# Designing a nanobody against a Methylomonas hemerythrin-like protein

The target was a hemerythrin-like domain-containing protein from Methylomonas.

Target sequence: MATFIWQDRYSIGDATVDDQHRQVFELAEQVLGASDRDELIHLFIRFFRHIREHFHCEEALMKRLDYPGYQAHVAAHDQMLDELIHLSSEVRGDRWNRSEITRFVNDWILVHIVEVDRLLGDFLADMAASTTPSQADLRLHSH

Starting nanobody, numbered sequentially along the chain: QVQLQESGGGLVQPGGSLRLSCAASGTTNSLAIAGWYRQAPGKERELVASIAGDSVTRYAESVEGRFTISRDNVKNTLYLQMNSLKPEDTAMYYCRDLTRFSWGQGTQVTVSS

Structure prediction before any mutation:
């Protein structure tokens, strides 16, 4: 429960991506709190839509930054989407259980945002500190 | 599924060095994003180091400058070089594939005089 409360240290330093991450935490908490199949189906539809949009934005950011981890990160996103599709199918077929959903939220969502996206956040911070001219640098300093 | 096997742990004196290895098998493109974690008795698991691709790395503050994460794409193996070891580095060390969220079984590192 406490591990799904947004903390400022999870921010990677891009306002759009960070706002989307906060929304992922809110949706993940709702998924964990859901008690019936119909509720889960509706939540997974919302979660899938939000996650797909978020990955698109994050991947576009990585591409603009020429992030060396781009291909590995996109592969991780593809695995998460495949897992979400699988879980959604299991819920619709009434073959789901609480432990699978909890594992998805804990491992795929929280760990990805806190650990995997942290690598992108560190890269973004290093670019800002280097003062190398780029579109990312302009965005980081724009007001 | 990815199968992960850690090795290289052991007992070492303070100031010593160890090199941990994590071999991946069972699928392609394993460990493209990966990390080392540790858990000391009575403590929660913590990230020690992570890597994306060949060069994007992150370290816990407590190990920065002493530990180095790397990977070998040909061998499909993740490494953790641990130098200047301290008693507080004593823990079970786990490898994790962060694209598929697979865990290894762990390798014990014990640093004591």

All structures and binding outcomes here were computed, not measured.

## 1. A52T and L98K

The first mutant was predicted to be very harmful, and no reliable binding pose emerged. The binder's A52, in CDR2, had grazed target Y67, G69 and L119, while L98, in CDR3, had rested on target V116. A charged lysine may have been a poor neighbor for that valine, though threonine could also have contributed.

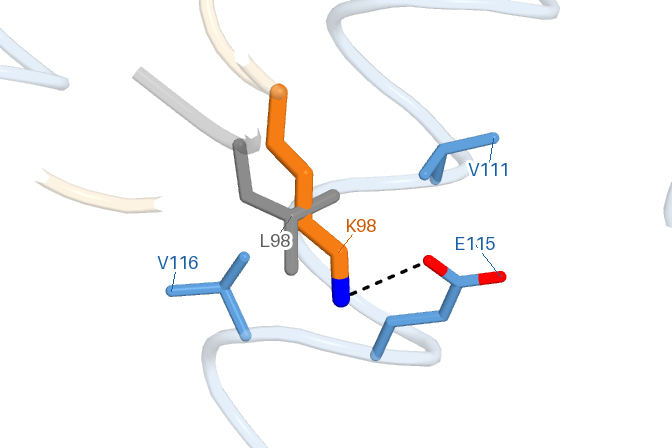
Binder replacement L98K near target V111, E115 and V116, with the old side chain gray, the new one orange and target residues blue. The close-ups each come from a single predicted structure, whose polar contacts are dashed; a bond that most other predictions lack is treated as absent in the text.

## 2. V56I and T99L

These replacements were predicted to be helpful and became the running best. In CDR2, I56 kept valine's contacts with target Y67, P68 and L119 and also reached F123. In CDR3, L99 extended threonine's contact with target A76 to A75. Both probably covered more nonpolar surface, although the binder's framework residue L47 lost touch with target E115.

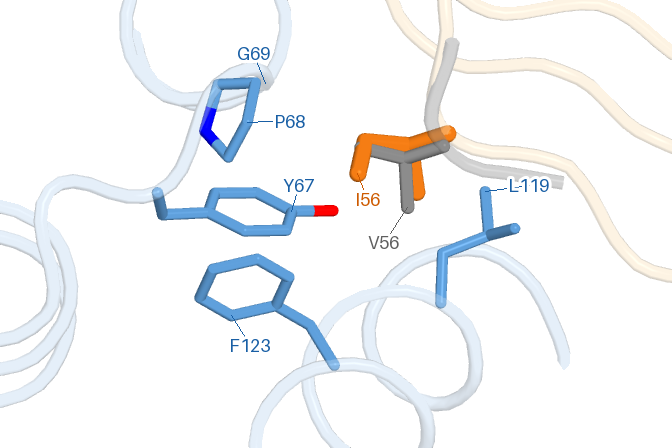
Binder V56I beside target Y67, P68, L119 and F123.

## 3. A52I and L98Y

Added to the running best, this pair was computed to be favorable and was carried forward. Where alanine had only skimmed the target, I52 settled against its G69, A72, H73 and L119. Y98 turned leucine's now marginal contacts with target V111, E115 and V116 into close ones and hydrogen-bonded to E115.

Binder L47 regained E115, while in CDR3, R96 lost its salt bridge to target D107 and R100 left target Q79. Better filling at the replaced positions apparently outweighed those losses.

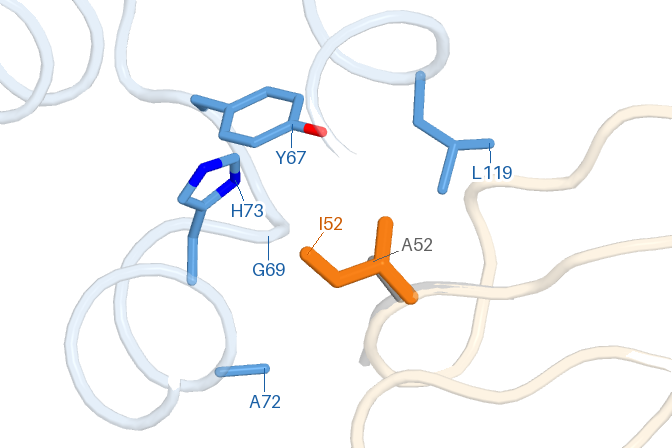
Binder A52I among target Y67, G69, A72, H73 and L119.

## 4. R58Y and Y98L

This mutant was predicted to be harmful. The binder's R58, in CDR2, had formed a salt bridge with target D122 despite lying near the like-charged R118. Tyrosine hydrogen-bonded to R118 but gave up that bridge. Returning to L98 removed the hydrogen bond to target E115 and loosened the surrounding fit. Either loss could explain the decline, which came even though binder R96 recovered its bridge to D107.

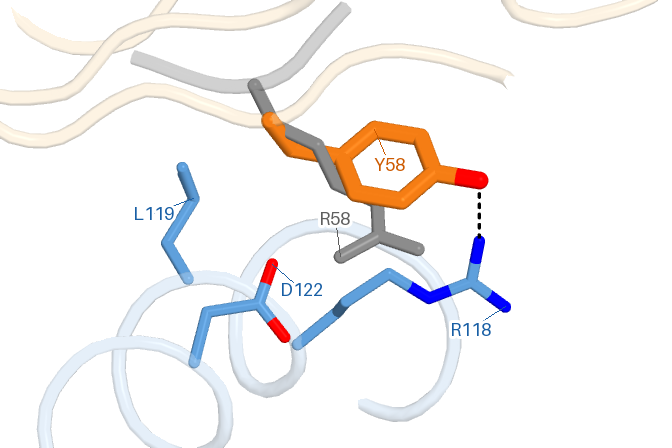
Binder R58Y next to target R118, L119 and D122.

## 5. R58Q and L99D

The computed effect was strongly unfavorable, with no dependable pose. Glutamine lacked the charge that had paired the binder's R58 with target D122. Aspartate put a negative charge where L99 had touched target A76, whose methyl group could offer it no compensation.

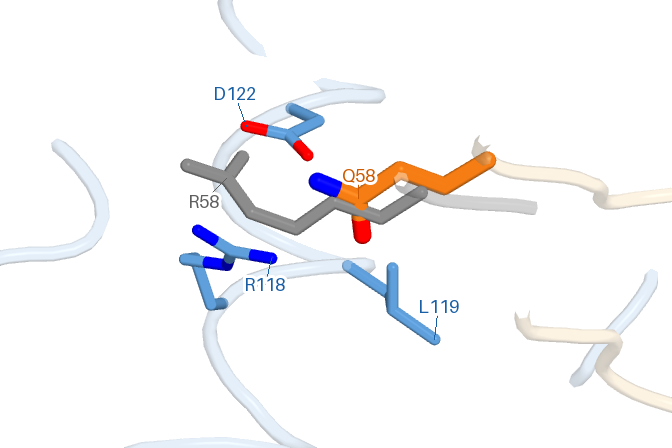
Binder R58Q with target R118, L119 and D122.

## 6. R58W and L99D

With tryptophan at position 58, the prediction was again very harmful and the binder's placement uncertain. The shared L99D was a natural suspect, since charge is costly to bury against alanine. However, both mutants also removed the arginine that bridged to target D122, so neither isolated the cause.

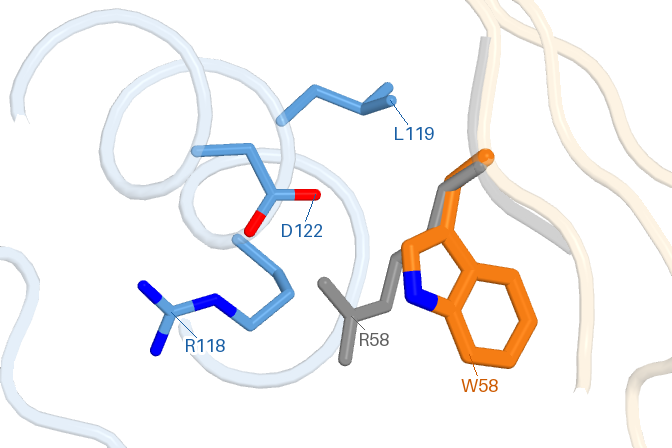
Binder R58W, laid onto the earlier design's pose, near target R118, L119 and D122.

## 7. I33L and I56T

Replacing these isoleucines was computed to be highly unfavorable and left no trustworthy pose. The binder's I33, in CDR1, had sat against target A72 and V116, and leucine's different branching may have fitted poorly. Threonine brought a hydroxyl and less bulk to the largely nonpolar patch of target Y67, P68 and L119 that I56 had covered.

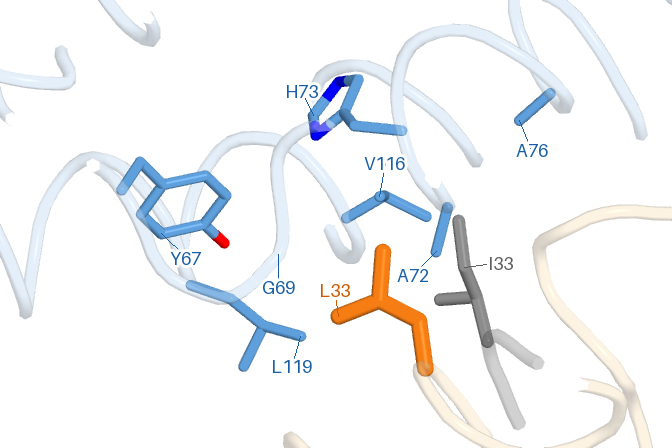
Binder I33L amid target A72, H73, A76 and V116.

## 8. S50I and F101Y

This combination was predicted to be helpful and became the running best. In CDR2, serine had hardly reached target L119, whereas I50 lay against E115, V116 and L119. In CDR3, Y101 retained phenylalanine's contacts with target D107, W108 and V111. The binder's framework Y37 lost contact with E115. The added hydrophobic coverage at position 50 offered a plausible explanation, but neither replacement was tested alone.

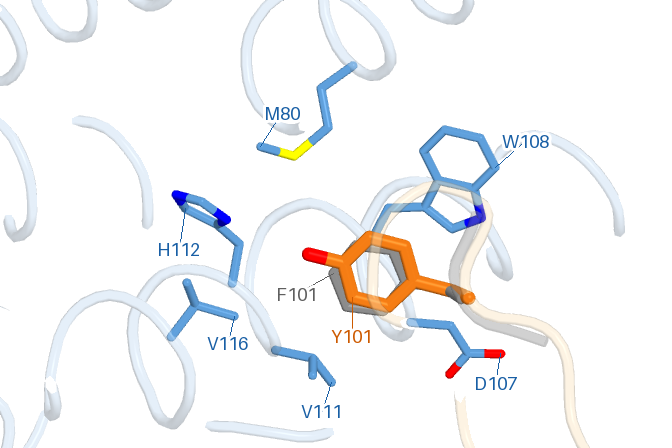
Binder F101Y alongside target D107, W108 and V111.

## 9. I56Y and R100Y

Together, these tyrosines were predicted to be very harmful. Binder Y56 kept target P68, reached F123 and hydrogen-bonded to D126, but abandoned Y67 and L119. Y100 touched target Q79 instead of W108, where arginine had been resting, and binder R96 lost a hydrogen bond to the target's D107 backbone. The new contacts apparently could not make up for the old ones.

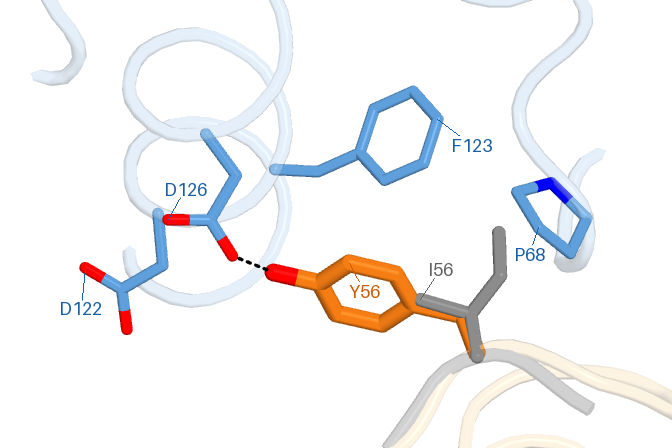
Binder I56Y near target P68, F123 and D126, with the old binder laid onto the new pose.

## 10. I33Y and R100I

The prediction for this pair was strongly unfavorable. Binder Y33 held on to target A72 and V116 and added a hydrogen bond to H73, but I52 lost A72 and H73, suggesting that the ring had crowded out its neighbor. I100 only brushed target W108, and Y98 lost target V111. New contacts from binder Y37 to target E115, and from Y101 to target R103 and F104, did not rescue the mutant.

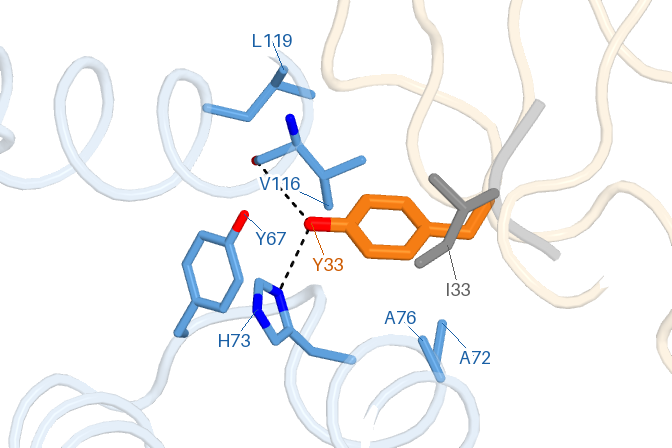
Binder I33Y facing target A72, H73 and V116.

## 11. I50T and Y101H

This mutant was predicted to be harmless but no improvement, so the running best stayed. Binder T50 gave up isoleucine's contacts except for a faint touch on target L119. H101 lost target V111, kept D107 and W108, and hydrogen-bonded to the D107 backbone. That bond may have offset the lost coverage, or I50 may have mattered less than its contacts suggested.

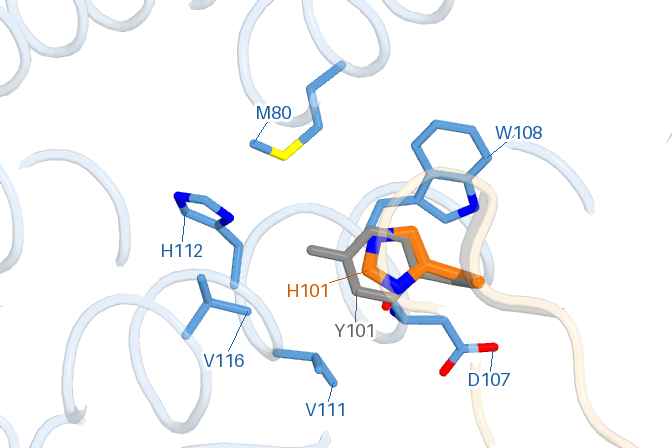
Binder Y101H by target D107, W108 and V111.

## 12. R100K and Y101H

The computed effect was neutral, and neither replacement was kept. Binder K100 left target W108 and merely grazed Q79, while H101 retained only W108 from tyrosine's contacts. The thinner interface did not explain the unchanged outcome, though preserving a positive charge and an aromatic ring may have sufficed.

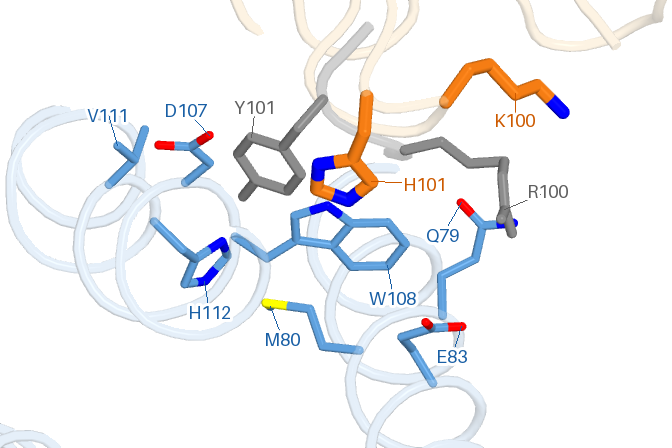
Binder Y101H and R100K near target Q79, D107, W108 and V111.

## 13. R96V and R100Y

Exchanging these CDR3 arginines was computed to be unfavorable. The short V96 lost the hydrogen bond to the target's D107 backbone and found no lasting partner. Y100 again traded target W108 for Q79. Although binder R58 gained target L119, I50 lost E115 and I52 lost A72 and H73, so the disturbance seemed to spread into CDR2.

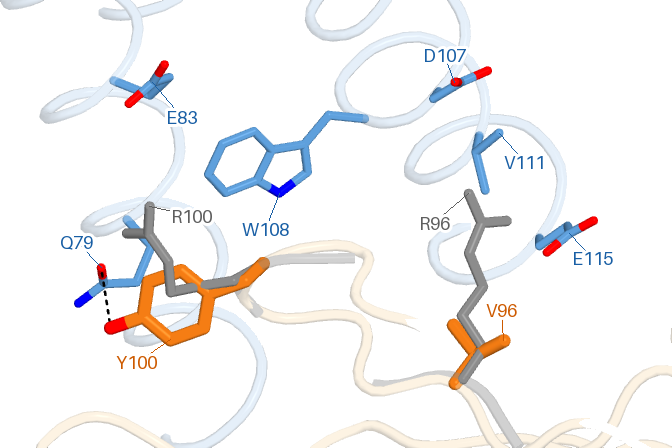
Binder R100Y and R96V around target Q79, D107 and W108.

## 14. I50R and Y101L

These replacements were predicted to be harmful. Binder R50 made both a salt bridge and a backbone hydrogen bond with target E115, but lost V116. L101 kept target D107 and W108 while dropping V111. Binder L47 also lost E115, and R96 its bond to D107. Arginine may have been too long or too charged for this site, or position 101 may have needed its ring.

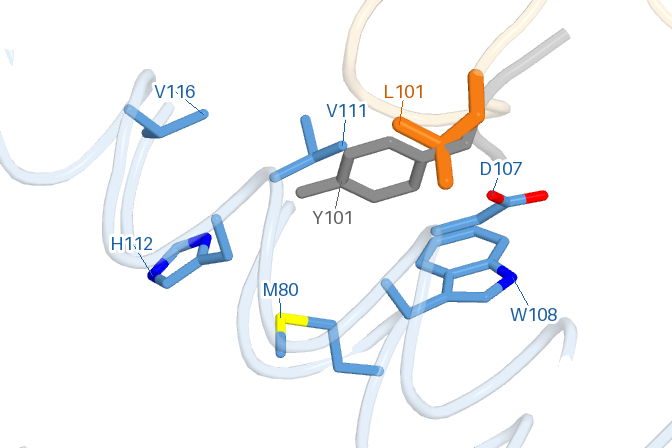
Binder Y101L adjacent to target D107, W108 and V111.

## 15. T57I and R58Y

This CDR2 pair was computed to be very unfavorable. Binder I57 lost threonine's slight touch on target L119. Y58 hydrogen-bonded to target R118 and leaned on L119, but again forfeited the D122 salt bridge. Binder A32 gained target A72, while I50 lost V116 and I52 lost A72 and H73, suggesting that the loop sat less snugly.

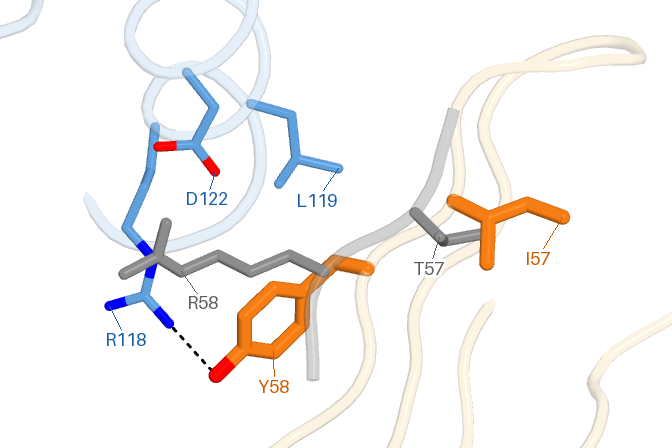
Binder R58Y and T57I near target R118, L119 and D122.

## 16. L99A and R100Q

Shortening these CDR3 side chains was predicted to be harmful. Binder A99 kept target A76 but no longer reached A75, and Q100 only skimmed W108. Elsewhere, binder Y37 gained target E115, R58 gained L119, and Y98 made a backbone hydrogen bond with W108. Those gains apparently fell short, as I50 also lost E115 and I52 lost G69 and A72.

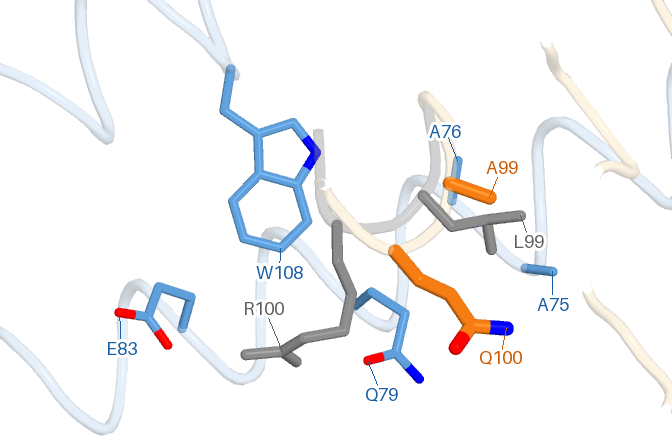
Binder L99A and R100Q beside target A75, A76, Q79 and W108.

## What this target wants from a binder

The best design was mutant 8, carrying S50I, A52I, V56I, L98Y, T99L and F101Y. It was predicted to be far more favorable than the starting nanobody, with a confidently modelled interface.

Final sequence: QVQLQESGGGLVQPGGSLRLSCAASGTTNSLAIAGWYRQAPGKERELVAIIIGDSITRYAESVEGRFTISRDNVKNTLYLQMNSLKPEDTAMYYCRDYLRYSWGQGTQVTVSS

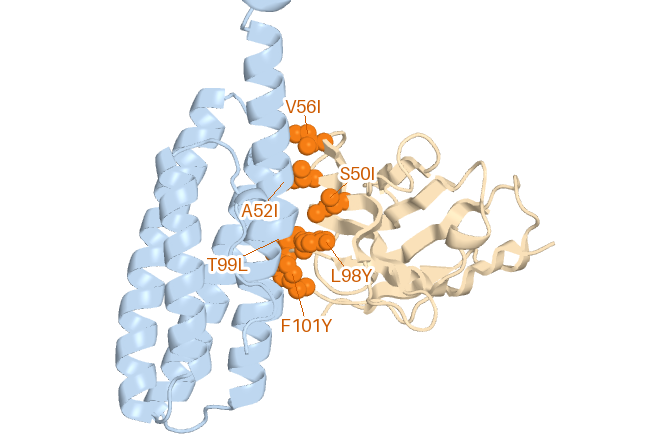
The final complex, with the target pale blue, the binder pale orange and side chains that differ from the start as orange spheres.

The predictions favored branched hydrophobic side chains over the target's largely nonpolar surface: binder I33 on A72 and V116, I52 on G69, A72, H73 and L119, I56 on Y67, P68 and L119, and L99 on A75 and A76. I50 covered target E115, V116 and L119, although threonine was tolerated there alongside H101.

They also favored aromatic rings in CDR3. Binder Y98 lay against target V111 and V116 and hydrogen-bonded to E115, which framework Y37 and L47 also contacted in the final model. Y101 covered target D107, W108 and V111, with histidine an acceptable substitute.

Arginines were worth keeping at binder position 58 for target D122, at 96 for the D107 backbone, and at 100 for W108, where lysine was the only tolerated replacement tried.

The predictions argued against charge at binder positions 50, 98 and 99, tyrosine at 33, 56 or 58, and even the modest-looking pair I33L and I56T. Because replacements always came in pairs, these preferences remained inferences. Still, a new hydrogen bond or salt bridge was repeatedly not enough when existing contacts were lost.